A binder for this site on a GntR family transcriptional regulator from Pseudomonadota faces a mixed chemical problem. Nonpolar side chains lie among arginines, a lysine and several amides, and covering the greasy parts risks stripping water from polar groups that then need new partners. The binder is a 72-residue minibinder, and each candidate is compared with the parent sequence, meaning the best design so far. All structures and shifts in binding described here are computed, not measured.

Target sequence: MPENWNDEQPIYRQLRDRVSGLIMDGTFSEGEAVPSVRTVAAEQQINHLTVAKAYQELVDIGVLEMKRGRGMFVLSGARQTLFDLERQKFEVNEVPAIVARLEMLGISIDQFISLLKAAK

Starting binder sequence: SVLEGLTEDDKAWLFSDEMFNKLAKEDPIFTIEDIRKYLEEVQPENADRYLAAIQEFLAKFDEDEEEEEEEN

The first candidate carries F61N, in the binder's fourth helix, where F61 lies against target residues V37, A52, Y55, Q56, M66 and M72. Once F61N is made, the predicted interaction with the target is severely undermined. The binder can no longer be placed reliably, probably because a small polar amide cannot cover this largely nonpolar patch. F61 stays.

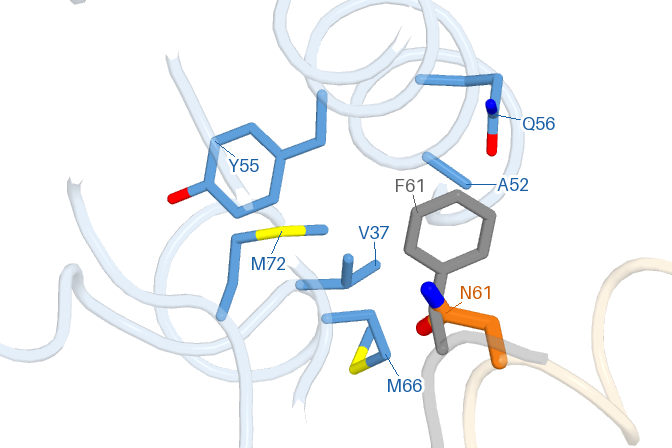
F61N beside target V37, A52, Y55, Q56, M66 and M72, with the old side chain gray, the new one orange and target residues blue. Only one of the repeated predictions is pictured each time, with dashes for its possible hydrogen bonds; a bond that most other predictions lack is treated as absent in the text.

P28N changes a binder loop proline whose backbone hydrogen-bonds to the backbone of target N47. Introduce P28N and what you get is no real shift in predicted binding. N28 finds no lasting partner, and binder I29 and F30 lose, respectively, packing with target Q45 and a hydrogen bond to N47. Meanwhile, binder L23 gains a backbone hydrogen bond to target N47, and binder A24 meets target I11. The gains may offset the losses, and the change is not kept.

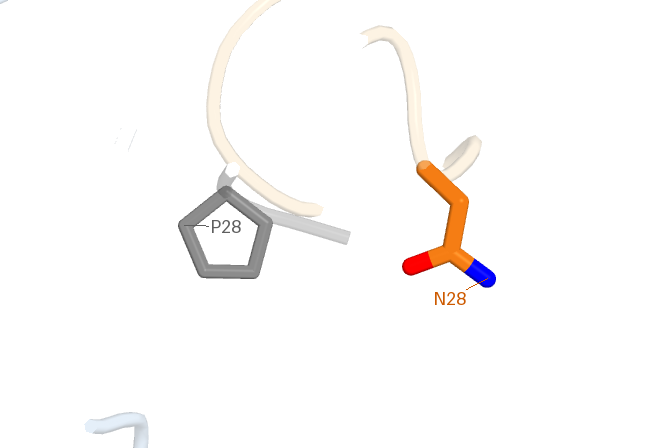
P28N, with the old binder laid onto the new pose and no target residue near enough to draw.

F57Q replaces a fourth-helix ring that rests on target L49, A52, K53 and Q56. With F57Q in place, predicted binding falls steeply. No dependable bound arrangement emerges, which suggests that a flexible, polar glutamine is a poor substitute for a broad hydrophobic face. The parent sequence keeps F57.

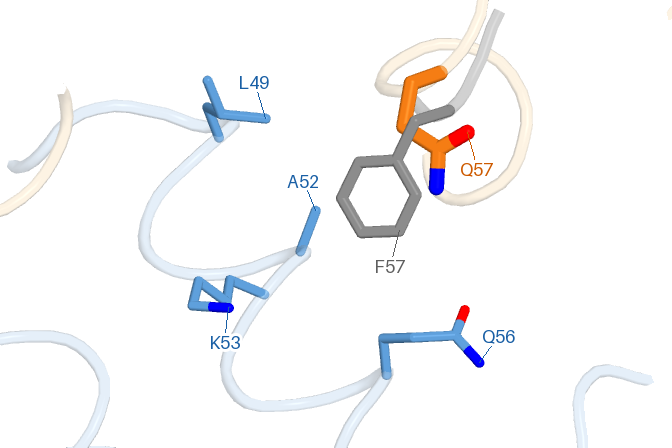
F57Q with target L49, A52, K53 and Q56.

Next door, L58R alters a leucine that touches target H48 and L49. As for L58R on this binder, it is predicted to grip the target more loosely. Arginine reaches the same residues, so the contacts alone do not explain the decline; partly burying a charge may be the cost. Leucine is retained.

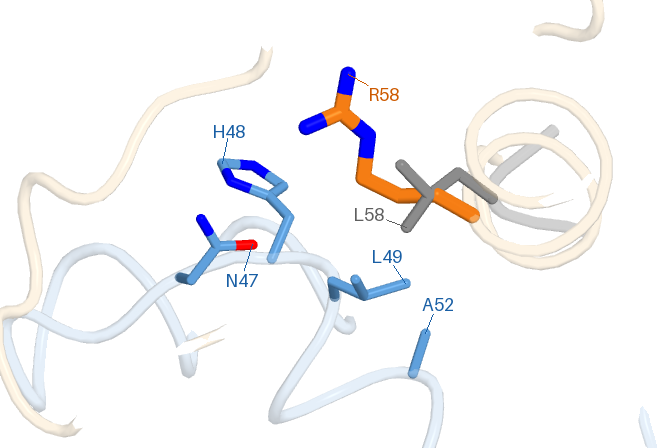
L58R near target N47, H48, L49 and A52.

In the binder's second helix, N21S shortens a side chain that leans on target P10. The expected effect of N21S on affinity is strongly beneficial. Serine only grazes P10, so no added contact accounts for the gain. Perhaps the smaller residue relieves crowding and lets the helix settle more comfortably. N21S enters the parent sequence and is carried forward.

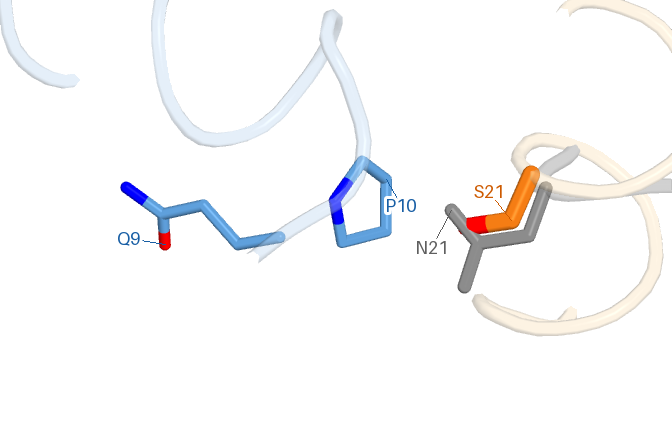
N21S beside target Q9 and P10.

K60M changes a fourth-helix lysine that hydrogen-bonds to target Q56 and lies against M66. Once K60M is made, the modelled interaction is greatly weakened. Methionine keeps the packing but lacks the amino group for the hydrogen bond. Binder F15 gains a backbone hydrogen bond to target K53, while binder D17, F20 and P28 lose contacts with target P10, T50 and N47, respectively. The lysine's bond may therefore help align the whole interface, and K60 stays.

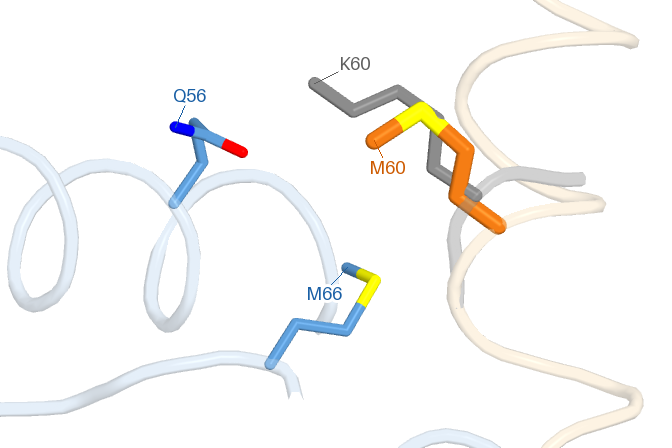
K60M with target Q56 and M66.

A59G removes the methyl group from a fourth-helix alanine that has no persistent contact with the target. Introduce A59G and computed binding hardly moves. Glycine makes no contact either, and although it generally destabilizes helices, it appears tolerable here. The parent sequence is unchanged.

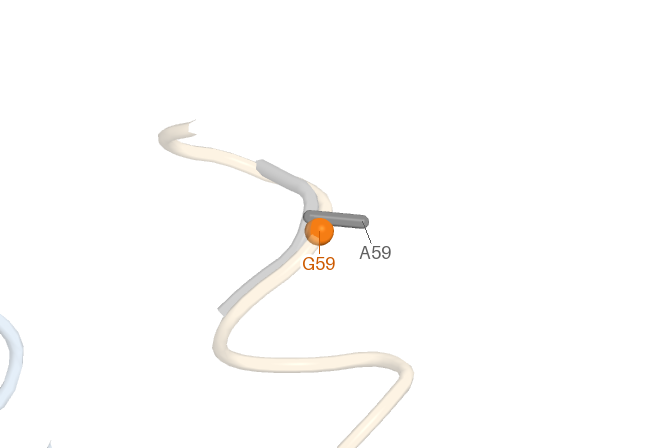
A59G, with no target residue close enough to show.

F57Q is now tried on the parent sequence containing S21, where F57 still covers target L49, A52, K53 and Q56. With F57Q in place, predicted binding drops sharply. Glutamine touches only Q56, hydrogen-bonding to it, and the binder shifts. Binder D17 loses its packing on target P10 and Y12 and approaches the like-charged target E57, while binder F20 leaves target L49. New hydrogen bonds, from binder F15 to target K53 and binder S21 to target Y12, apparently cannot repay the lost packing. The change is dropped.

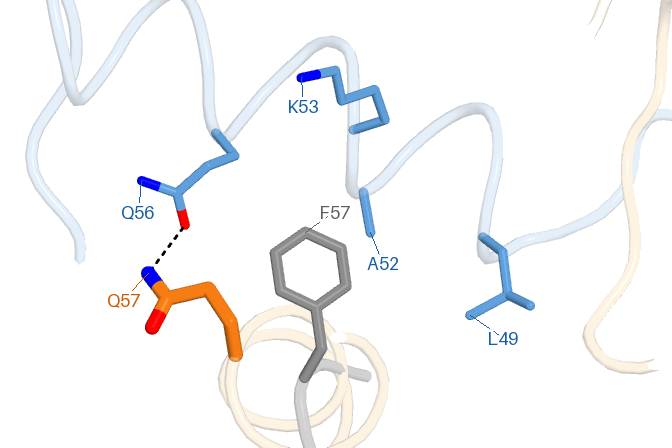
F57Q in the S21 binder, with target L49, A52, K53 and Q56.

E65L exchanges an acid for a hydrophobic residue late in the fourth helix, where E65 has no regular target partner. With regard to E65L, this binder is expected to hold the target much as the parent sequence does. Leucine also stays unengaged, presumably leaving its nonpolar surface with nothing to bury against. E65 remains.

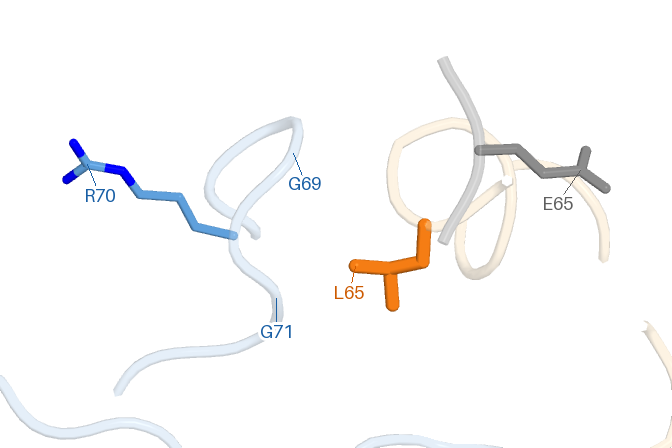
E65L near target G69, R70 and G71.

M19F puts a ring in the second helix, replacing a methionine that makes no sustained contact with the target. Effect on affinity of M19F: essentially none expected. F19 likewise sits out of contact, which probably explains the indifference, although binder F15 does settle against target K53. The change is not adopted.

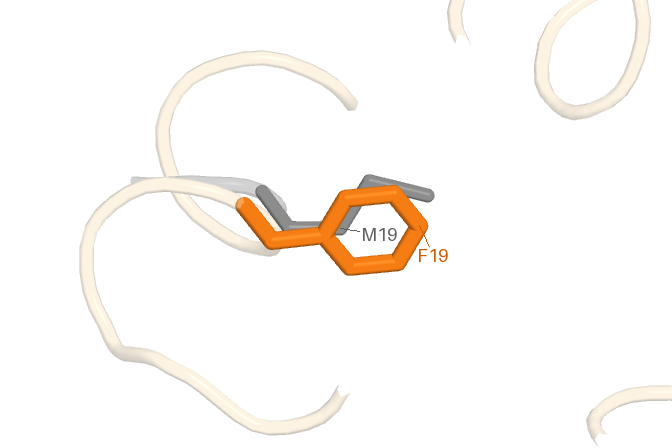
M19F, with no target residue within drawing distance.

E68W lies in the binder's acidic tail, where E68 has no settled interaction with the target. Once E68W is made, the predicted interaction is preserved at about the level of the parent sequence. Tryptophan rests on target R70, binder E63 forms a salt bridge with target R68, and binder F15 packs against target K53. These additions bring no evident benefit, possibly because ordering a mobile tail costs what they earn. E68 is kept.

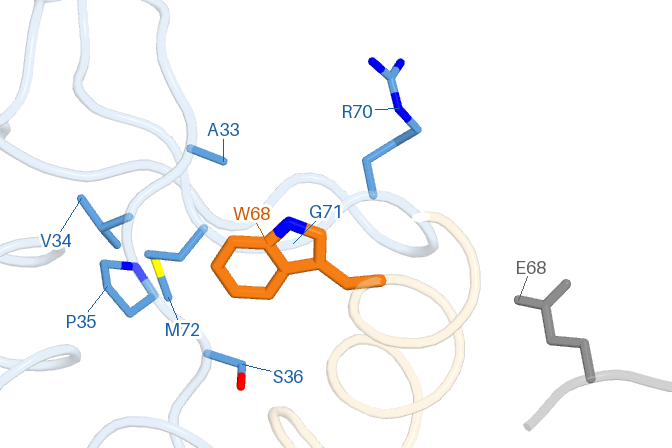
E68W, with the old binder laid onto the new pose, near target residues including P35, S36, R70 and M72.

F15Q changes a first-helix phenylalanine that, in the parent sequence, only brushes target L49 and K53. Introduce F15Q and what you get is a large decline in predicted binding. Glutamine still skims K53, but binder F20 loses target T50, and the salt bridge from binder D62 to target R38 disappears. The ring's light contacts hardly explain such a loss, so it may instead support the binder's own shape. F15 stays.

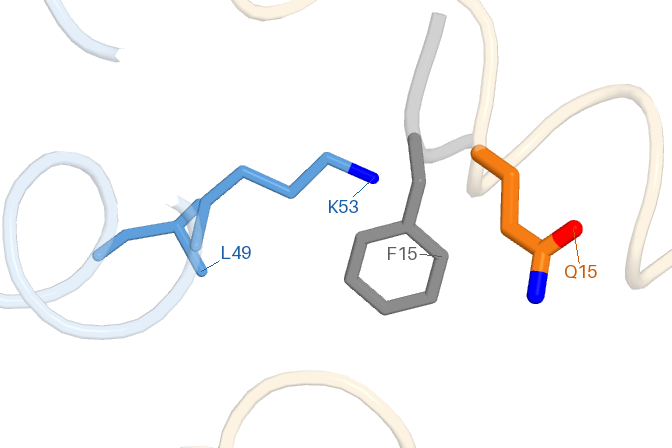
F15Q beside target L49 and K53.

F57H offers a different ring at the position that sits on target L49, A52, K53 and Q56. With F57H in place, computed binding falls a long way, and no trustworthy placement of the binder results. Histidine is aromatic but smaller and more polar. Taken with glutamine, it suggests that this spot depends on hydrophobic bulk. Phenylalanine is retained.

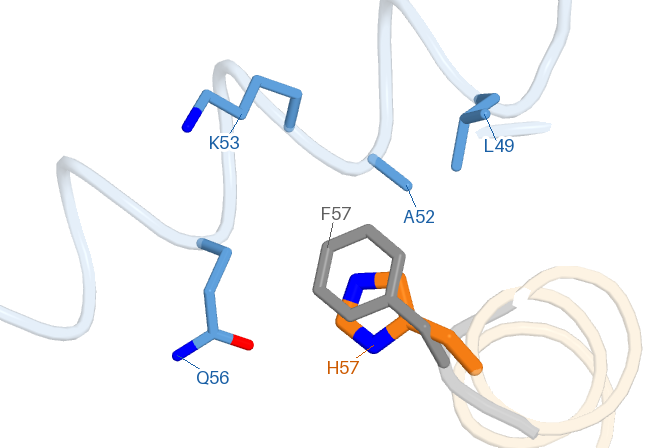
F57H among target L49, A52, K53 and Q56.

D17A removes a second-helix carboxylate. Binder D17 nestles against target P10, Y12 and R13, hydrogen-bonding to Y12 and forming a salt bridge with R13. As for D17A, the binder is predicted to attach far more loosely. Alanine keeps only the packing on Y12; binder F20 loses target T50, though binder F15 gains a backbone hydrogen bond to target K53. Losing both polar links is the likely cause, and the change is rejected.

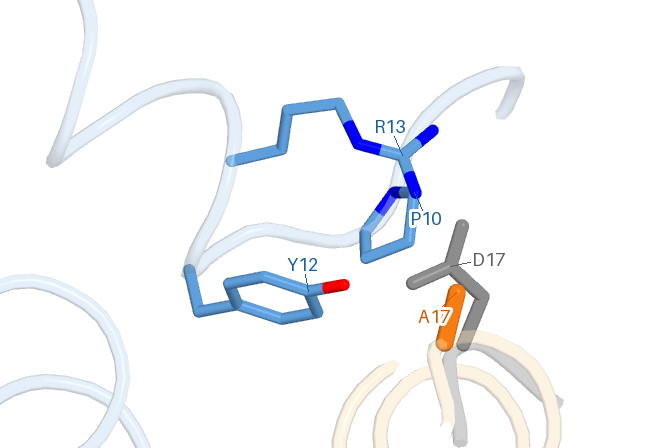
D17A with target P10, Y12 and R13.

D17L swaps the same aspartate, with its hold on target P10, Y12 and R13, for a similarly branched hydrocarbon. The expected effect of D17L on affinity is highly detrimental. The modelled complex is too uncertain to yield contacts, but the result implies that bulk cannot stand in for charge and hydrogen bonding. D17 remains.

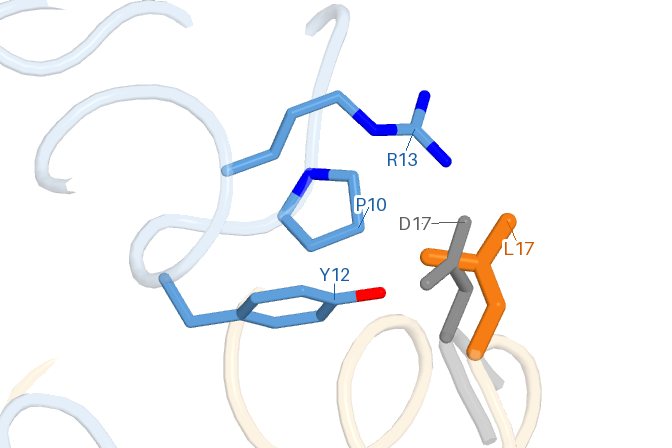
D17L facing target P10, Y12 and R13.

E68R reverses the charge of the tail glutamate, which lacks a stable target contact. Once E68R is made, the modelled interaction stays much as it was. Arginine finds no steady partner, although binder F30 picks up packing on target L49. As with tryptophan, the position seems too peripheral to matter, and the parent sequence stands.

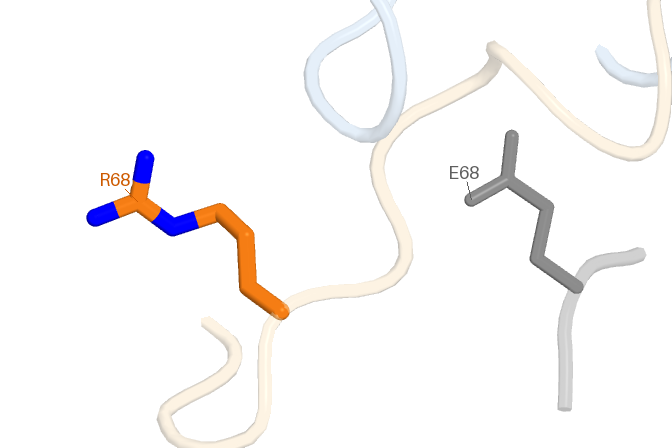
E68R, with the old binder overlaid on the new pose and no target residue near enough to draw.

D17E lengthens by one methylene the acid that engages target P10, Y12 and R13. Introduce D17E and you get a decline in predicted binding, milder than with alanine or leucine. Glutamate keeps the R13 salt bridge and P10 packing but loses Y12. Binder F20 again leaves target T50, and binder F15 gains its backbone bond to target K53. Charge seems to do part of the job, with aspartate's shorter reach needed for the rest, so D17 is kept.

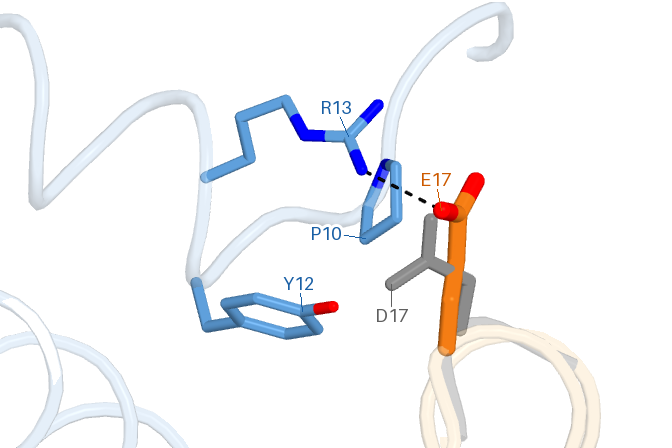
D17E alongside target P10, Y12 and R13.

I29A trims a binder loop isoleucine that leans on target Q45. With I29A in place, predicted binding rises. Alanine lightly touches target Q45, I46 and N47, and neighboring binder P28 now packs against target I11. Binder E63 gains a salt bridge to target R68 as binder D62 loses its bridge to target R38. A smaller side chain plausibly lets the loop seat better. I29A joins N21S in the parent sequence.

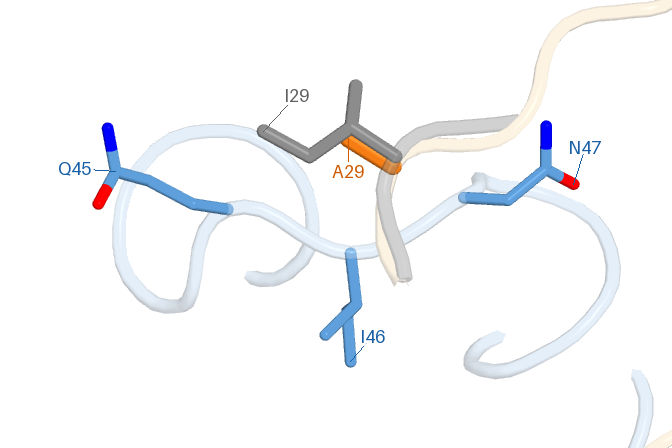
I29A near target Q45, I46 and N47.

P28G removes the proline ring, which now rests on target P2 and I11 while the backbone bonds to target N47. As for P28G on this binder, it is predicted to hold the target much more loosely. The backbone bond survives, but the ring's packing goes, as do binder D17's packing on target R13 and binder E63's bridge to target R68. Asparagine was tolerated here in an earlier parent sequence, so either glycine makes the loop too flexible or the ring matters more beside A29. P28 stays.

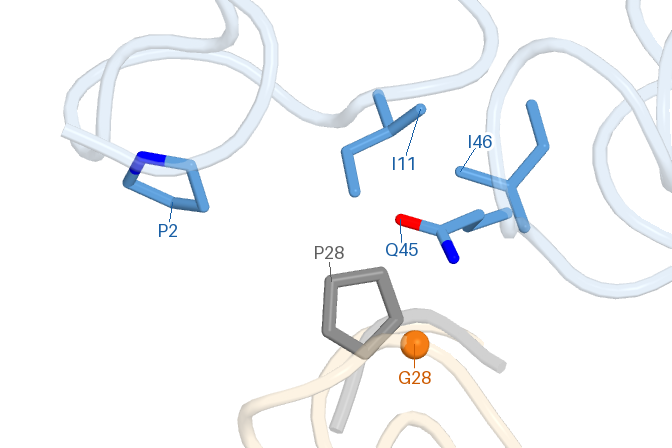
P28G with target P2, I11, Q45 and I46.

The best design overall is N21S+I29A, which has a confidently modelled interface and is predicted to bind far better than the starting design.

Final binder sequence: SVLEGLTEDDKAWLFSDEMFSKLAKEDPAFTIEDIRKYLEEVQPENADRYLAAIQEFLAKFDEDEEEEEEEN

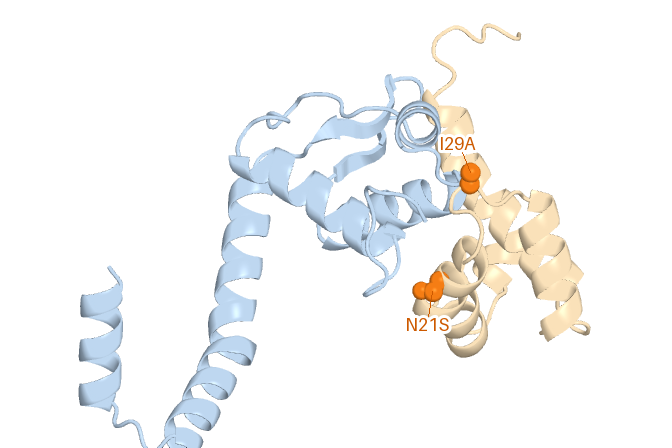
The whole final complex, with the target pale blue, the binder pale orange, and the changed side chains S21 and A29 as orange spheres.

The predictions favor a hydrophobic center held in register by specific polar contacts. Binder F57 covers target L49, A52, K53 and Q56, while binder F61 covers target V37, A52, M66 and M72; both positions appear to need a large nonpolar ring. Binder F20, I54 and L58 also gather around target L49, with leucine preferred over arginine at 58. Around this center, the models favor aspartate at binder position 17 for target Y12 and R13, lysine at 60 for target Q56, and a loop that offers the backbones of binder P28 and F30 to target N47. Binder F20, F30 and I54 were never changed, so their roles rest on modelled contacts alone.

The predictions also favor small side chains at binder positions 21 and 29, and keeping phenylalanine at 15 despite its light contact. The changes tried at 19, 59, 65 and 68 offer no expected gain. What they suggest avoiding is a polar replacement for the rings at 15, 57 or 61, a neutral or longer residue at 17, loss of the hydrogen-bond donor at 60, and glycine at 28.